The target is a bacterial polymer-forming cytoskeletal protein.

Target sequence: MFQRRTDPFDLPSGGHEITVVLQKGCHLEGRLQFEGTARIDGSFKGEIFTPDILIIGDEAQVTGQVEADVVIISGHFSGDVYATQRVEIQAPAVVRGTIQTAILQIEEGAVFDGKTKMLGPLPGLPRQTKVN

Starting nanobody, numbered sequentially along its chain: QVQLVESGGGLVQAGGSLRLSCAASGYDVSELSMGWFRQAPGKEREGVAAMSFTGYLTLYADSVKGRFTISRDKGKNTVYLQMDSLKPEDTATYYCAATVGSIKWSNFDHWGQGTQVTVSS

Folding the sequences together gives this model.
Amino acid sequence: MFQRRTDPFDLPSGGHEITVVLQKGCHLEGRLQFEGTARIDGSFKGEIFTPDILIIGDEAQVTGQVEADVVIISGHFSGDVYATQRVEIQAPAVVRGTIQTAILQIEEGAVFDGKTKMLGPLPGLPRQTKVN
Amino acid sequence: QVQLVESGGGLVQAGGSLRLSCAASGYDVSELSMGWFRQAPGKEREGVAAMSFTGYLTLYADSVKGRFTISRDKGKNTVYLQMDSLKPEDTATYYCAATVGSIKWSNFDHWGQGTQVTVSS
């Protein structure tokens, strides 16, 4: 498989499609819902929802509620984070509020001031055949 | 263990409405992402509607947008599929499904028995 030069996120090969980029200097308020990966480098106030990956870059300022499978935060966030798989708080992030996730990773030098609720696995039914 | 039991299926004329229910036990529906799938004879099972555990994120198949609505009642621990403007091509066995993951169709790994919906022309 040929490796292409990718967009500024430098995603790993075989990886994620970027659907949304909010670049530095952009200011948005509202509700953003999409499939795929988003990278936020500007200001956002409101709600961000994806079943996939949300990346909040080190210059970003986000306030409100976010829900994703994976949330990666290097910037400023205030509010509620819901991630079904994991949240990564990378330096120099400052995160305030509530995090609900199965796995929480906090890098040395990052700041988290708030509460967490850790998700557990579902009690099992027998394995099912995949759909679609 | 989580158990999902569907009800509300039946025979309805084209243009009519049905409301399917999925009663969950063994787990709180507000901690699950819930979905509805359907399978017609000779076809692959397909996703119809899904709702994330927070309720903030919903997903619909293109073929049902504007006609079907997923909702839940936390007090009854039940998820609903309101089906309006039904068409014969909506005829299928409808399954309730759950996951602790995001509402991608491929993440649903817990299933109910199914309920039959038949739409006559």

All structures and outcomes below are computed predictions, and none has been tested experimentally.

## Variant 1: G101I

Under G101I, the interface is predicted to weaken. G101, in the binder's CDR3, only grazes target T84, and with isoleucine no reliable binding pose emerges. The loop may need glycine's small size or flexibility. The starting design remains the incumbent.

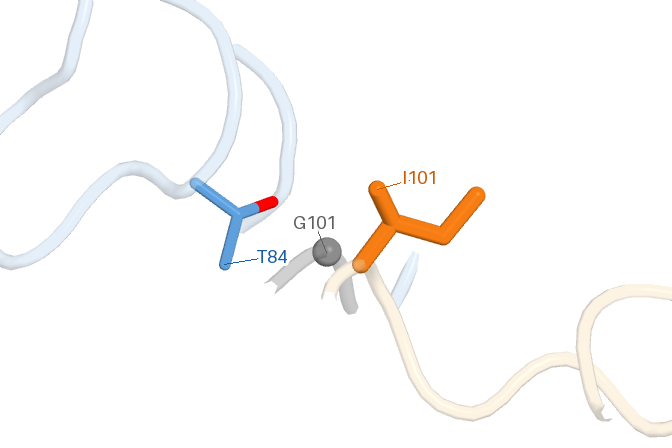
G101I near target T84, with the old residue in gray, the new in orange and target residues in blue. Only one of the repeated predictions is pictured each time, with dashes for its possible hydrogen bonds; the discussion ignores those that don't recur across predictions.

## Variant 2: F53Y

F53Y lowers the predicted affinity and is not retained. The CDR2 phenylalanine packs against target T84, whereas the tyrosine variant cannot be placed with confidence. The site may lack room for the added hydroxyl.

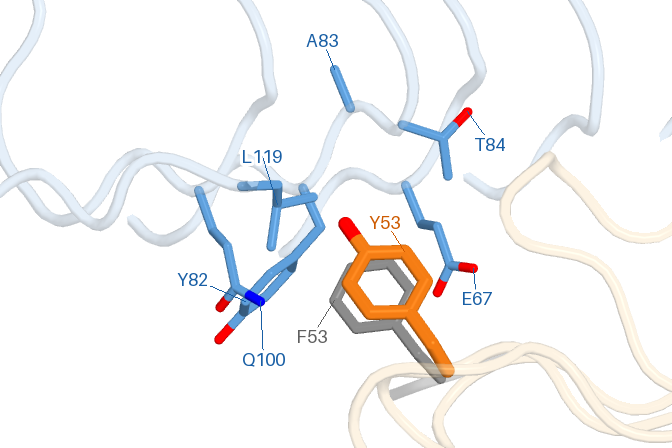
F53Y among target E67, Y82, T84, Q100 and L119.

## Variant 3: T99M

Bearing T99M, the binder is expected to bind less strongly, and the incumbent stands. T99 in CDR3 has no consistent target contact, so the contacts do not explain why methionine leaves the pose uncertain.

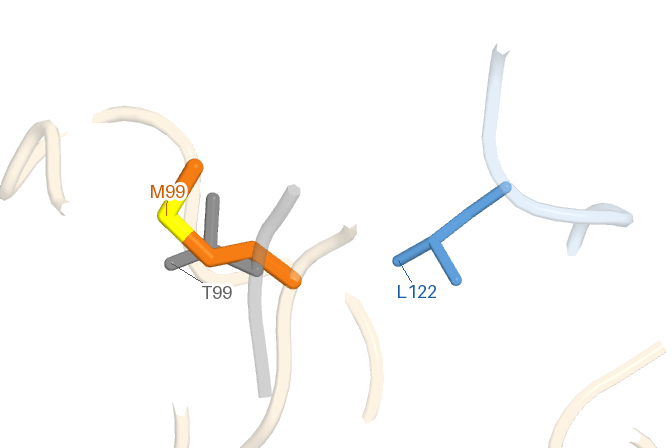
T99M near target L122, with the variant overlaid on the earlier design's pose.

## Variant 4: H110N

After H110N, the predicted affinity is about the same. The CDR3 histidine packs against target L125, which asparagine only brushes. Binder V2 also loses its packing on L125, while binder Y56 gains a hydrogen bond to target Q65. These changes may offset each other, and H110 is kept.

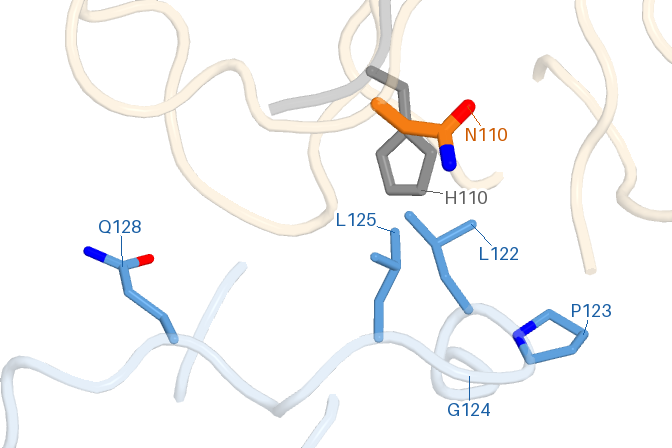
H110N beside target L122, P123, G124, L125 and Q128.

## Variant 5: Y56N

Under Y56N, the modelled interface is neither clearly stronger nor weaker. In CDR2, asparagine keeps tyrosine's backbone hydrogen bond to target R31 and its packing on F49, losing only the packing on Q65. The aromatic ring thus appears dispensable, although the incumbent is unchanged.

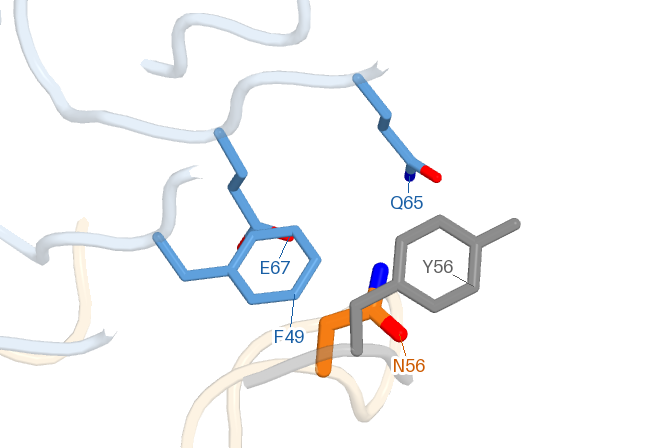
Y56N beside target F49, Q65 and E67.

## Variant 6: F53R

With F53R, predicted affinity worsens and the replacement is dropped. Phenylalanine's packing on target T84 gives way to an unresolved pose. Like tyrosine, arginine is longer and more polar than phenylalanine, and may be hard to accommodate here.

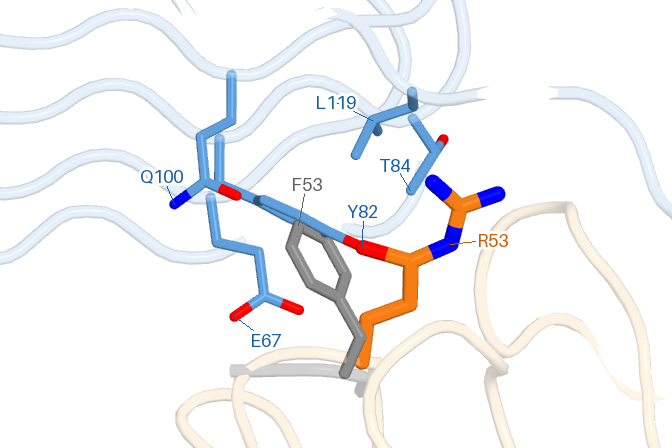
F53R among target E67, Y82, T84, Q100 and L119.

## Variant 7: I103D

Bearing I103D, the binder is predicted to bind more weakly, so isoleucine stays. This CDR3 residue makes only marginal contact with target P51, yet the aspartate variant has no dependable pose. A negative charge may be unwelcome near the target's acidic D52 and D69.

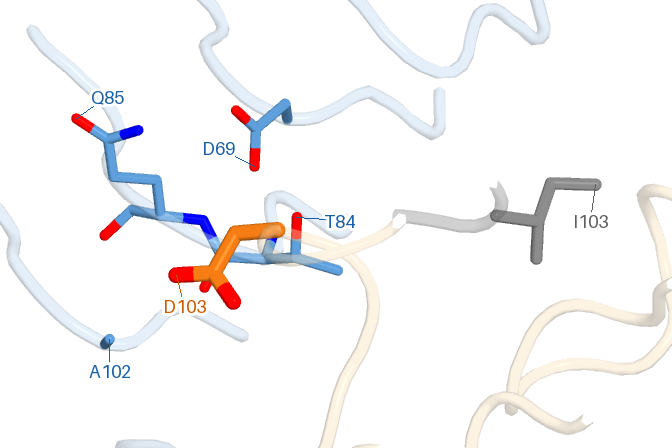
I103D, overlaid on the earlier design's pose, with target D69, T84, Q85 and A102.

## Variant 8: Y27I, T99Y, S106V and H110L

After Y27I, T99Y, S106V and H110L together, the computed affinity is lower and the set is discarded. Y27 in CDR1 packs against target L122 and P123, and H110 against L125, while T99 and S106 in CDR3 have no stable target contacts. The variant cannot be reliably positioned. Two residues facing the same hydrophobic stretch change at once, but no single replacement can be blamed.

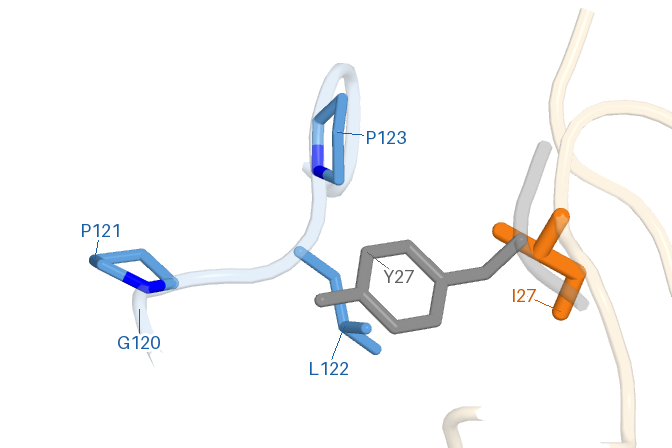
Y27I beside target G120, P121, L122 and P123.

## Variant 9: T54I

Under T54I, the modelled interface weakens, and the incumbent is kept. T54 in CDR2 hydrogen bonds to target E67 and packs against E67 and Y82. Isoleucine is also branched but lacks a hydroxyl, and yields no credible pose. It probably crowds the glutamate while depriving it of a polar partner.

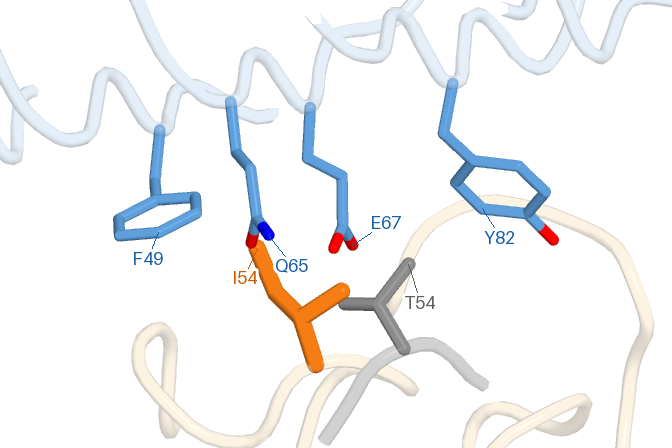
T54I among target F49, Q65, E67 and Y82.

## Variant 10: H110Y

H110Y reduces the predicted affinity and is not adopted. Histidine packs against target L125, but with tyrosine the placement becomes uncertain. Since the smaller asparagine is tolerated, the larger ring may exceed the available space.

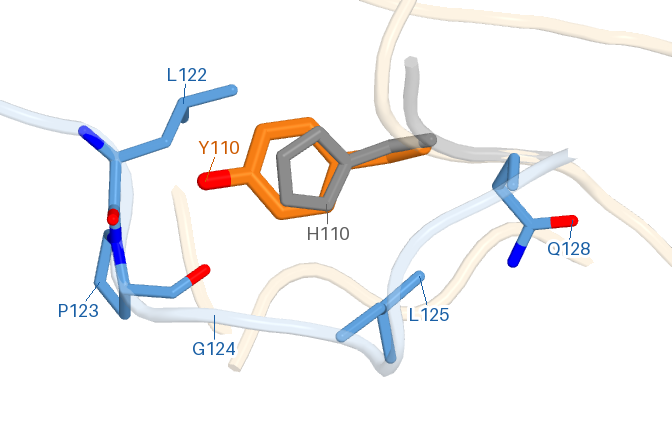
H110Y, overlaid on the earlier design's pose, with target L122 through L125 and Q128.

## Variant 11: T58D

Bearing T58D, the binder is expected to hold the target less tightly, so threonine remains. T58 in CDR2 makes a backbone hydrogen bond to target Q33, and the aspartate variant has no well-defined pose. Aspartate could form the same bond, but it favors extended strands less than threonine does and may disturb the local geometry.

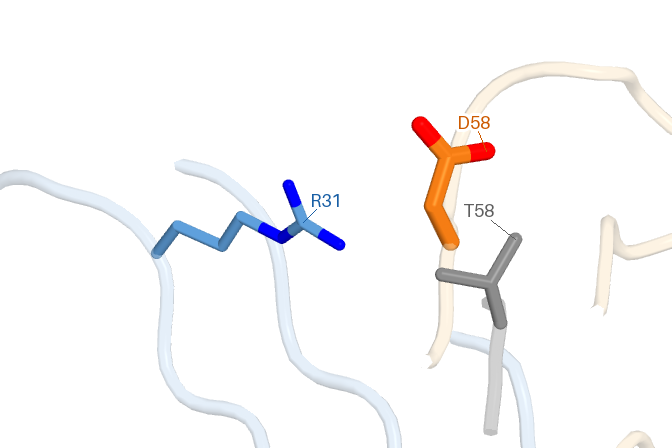
T58D near target R31.

## Variant 12: I103L

After I103L, the computed affinity is essentially unchanged, and the incumbent stands. Both isomers just reach target P51. Unlike aspartate, leucine preserves the position's nonpolar character, which may explain why it is tolerated.

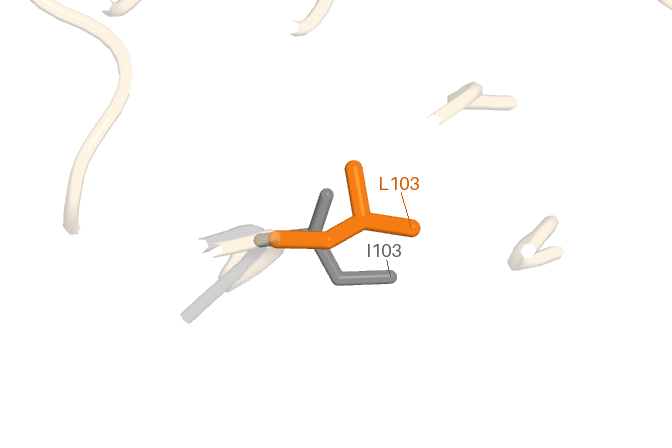
I103L, with no target residue close enough to be drawn.

## Variant 13: D109N

Under D109N, the interface is predicted to strengthen, and this variant becomes the incumbent. The CDR3 aspartate lightly touches target P126 and Q128, and asparagine only P126, but binder V100 gains packing on target L125. Removing the charge may let this largely nonpolar target loop settle closer to CDR3.

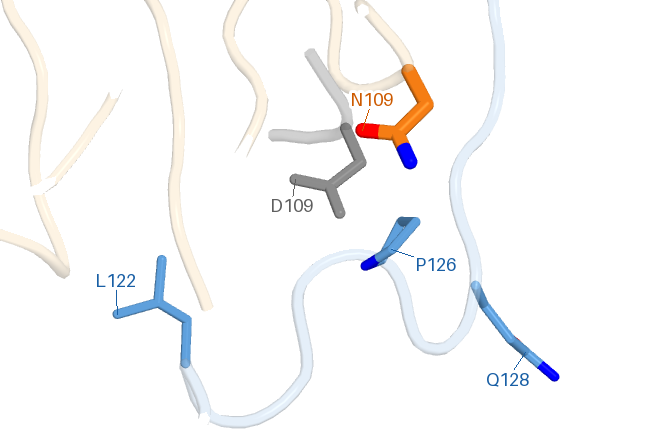
D109N near target L122, P126 and Q128.

## Variant 14: V100A

V100A improves the predicted affinity and is carried forward with D109N. In CDR3, valine packs against target L122 and L125. Alanine gives up L122, keeps L125, and adds both packing and a backbone hydrogen bond with target R127. The smaller side chain plausibly lets the target loop approach the binder's main chain.

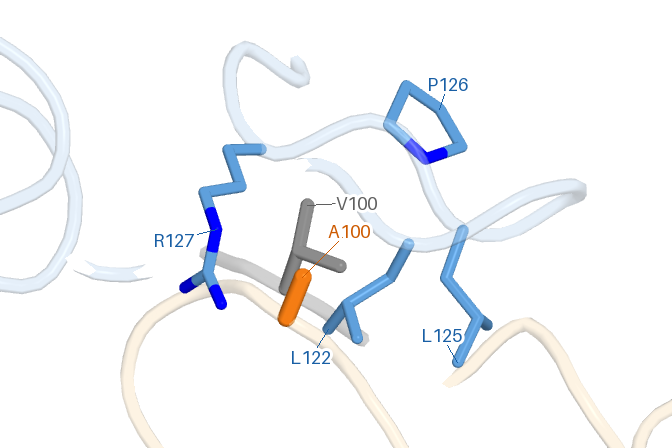
V100A beside target L122, L125, P126 and R127.

## Variant 15: I103P

Bearing I103P, the binder is predicted to bind more strongly, giving a new incumbent. Proline, like isoleucine, only grazes target P51. Elsewhere, binder Y27 regains the packing on target P123 seen in the starting design. The local contacts do not explain the gain, but proline is uncharged and may stiffen CDR3 in a suitable shape.

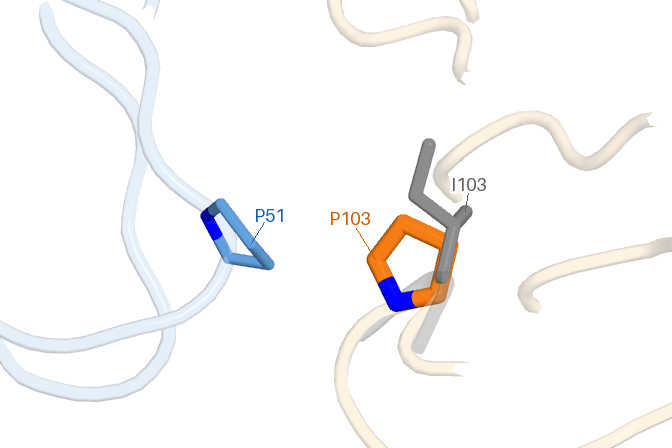
I103P near target P51.

## Variant 16: L32I

After L32I, the modelled affinity is about level with the incumbent's, and leucine is kept. Either isomer at this CDR1 position packs against target L122 and L125. Binder V2 picks up packing on L125 without evident benefit.

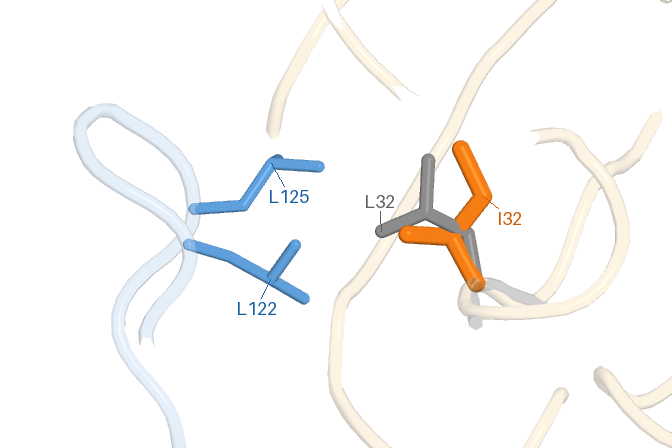
L32I beside target L122 and L125.

## Variant 17: D28S, F53S, Y56L and K104N

Under D28S, F53S, Y56L and K104N together, the predicted interface is stronger, and all four enter the incumbent.

Position 28 in CDR1 has no lasting target contact before or after. F53, which by this stage packs against target Y82, T84, Q100 and L119, gives way to a serine that hydrogen bonds to Y82. Given the tyrosine and arginine results, a short polar group may fit here where a long one does not. L56 keeps tyrosine's packing on target F49, loses that on Q65 and Y82, and makes a backbone hydrogen bond to R31. In CDR3, N104 trades lysine's salt bridge with target D52, and its packing on P51 and D52, for a hydrogen bond to D52.

Elsewhere, binder E31 gains packing on target L122, and binder L59 and P103 on target P51, while binder L32 loses its packing on L122 and L125. The gain cannot be assigned to any one replacement.

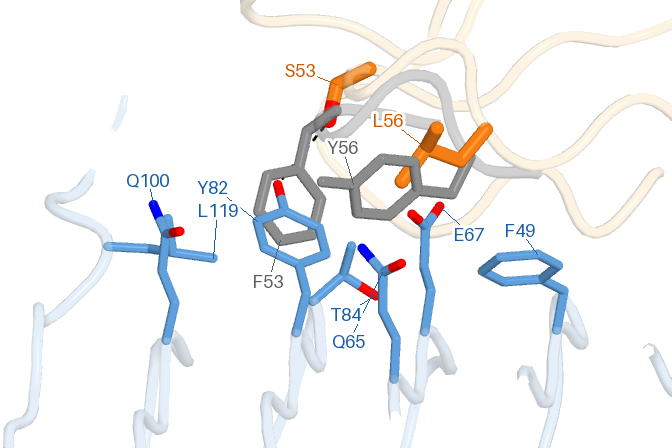
Y56L and F53S with target F49, Q65, E67, Y82, T84, Q100 and L119.

## Variant 18: L56R, L59M, A100E and N104V

With L56R, L59M, A100E and N104V together, predicted affinity falls sharply, and the incumbent stands. No trustworthy pose remains. In the incumbent, L56 contacts target R31 and F49, L59 in CDR2 packs against target E35 and P51, A100 meets target L125 and R127, and N104 hydrogen bonds to target D52. Arginine may be repelled by R31, glutamate adds bulk and charge where a smaller residue helped, and valine's side chain cannot hydrogen bond. None of these effects is isolated.

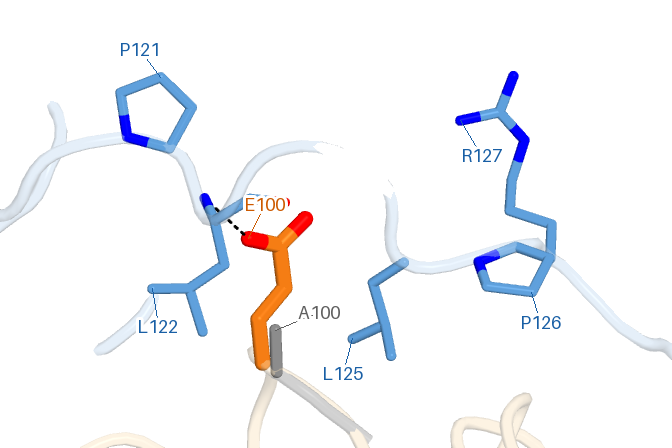
A100E beside target P121, L122, L125, P126 and R127.

## Overall result and design preferences

The best design is variant 17, which carries D28S, F53S, Y56L, V100A, I103P, K104N and D109N. Its interface is modelled with confidence, and its predicted binding is far better than that of the starting design.

Final sequence: QVQLVESGGGLVQAGGSLRLSCAASGYSVSELSMGWFRQAPGKEREGVAAMSSTGLLTLYADSVKGRFTISRDKGKNTVYLQMDSLKPEDTATYYCAATAGSPNWSNFNHWGQGTQVTVSS

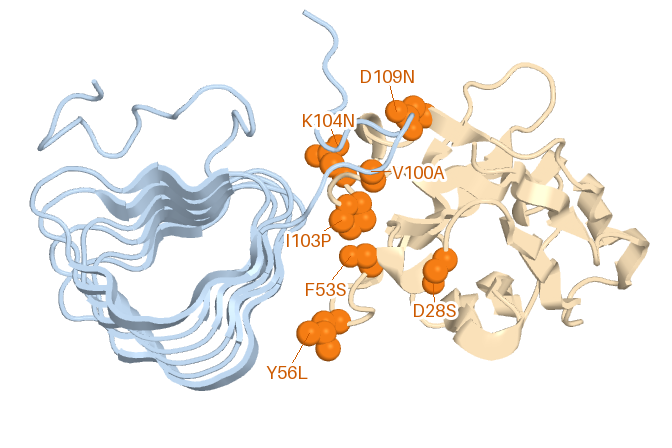
The final complex, with the target in pale blue, the binder in pale orange and side chains that differ from the start as orange spheres.

Along the target's strands, the predictions favor small hydroxyl-bearing residues in CDR2: binder S52 and T54 hydrogen bond to target E67, and S53 to target Y82. Binder L56, L57 and L59 cover the surface around target F49 and P51, although position 56 also accepts asparagine. The backbones of binder L56 and T58 bond to target R31 and Q33.

In CDR3, the predictions favor compact, uncharged residues: glycine at 101, proline at 103 and asparagine at 109. Binder S102, N104 and W105 supply hydrogen bonds to the backbone of target P51, to D52 and to E35, respectively. The target loop from L122 to R127 rests against binder Y27, E31, A100 and H110, with alanine preferred over valine at 100.

The predictions disfavor longer or bulkier side chains at binder positions 53, 99, 101 and 110, loss of the hydroxyl at 54, and aspartate at 58 or 103. Overall, they favor a close fit and well-placed hydrogen bonds over added side-chain bulk.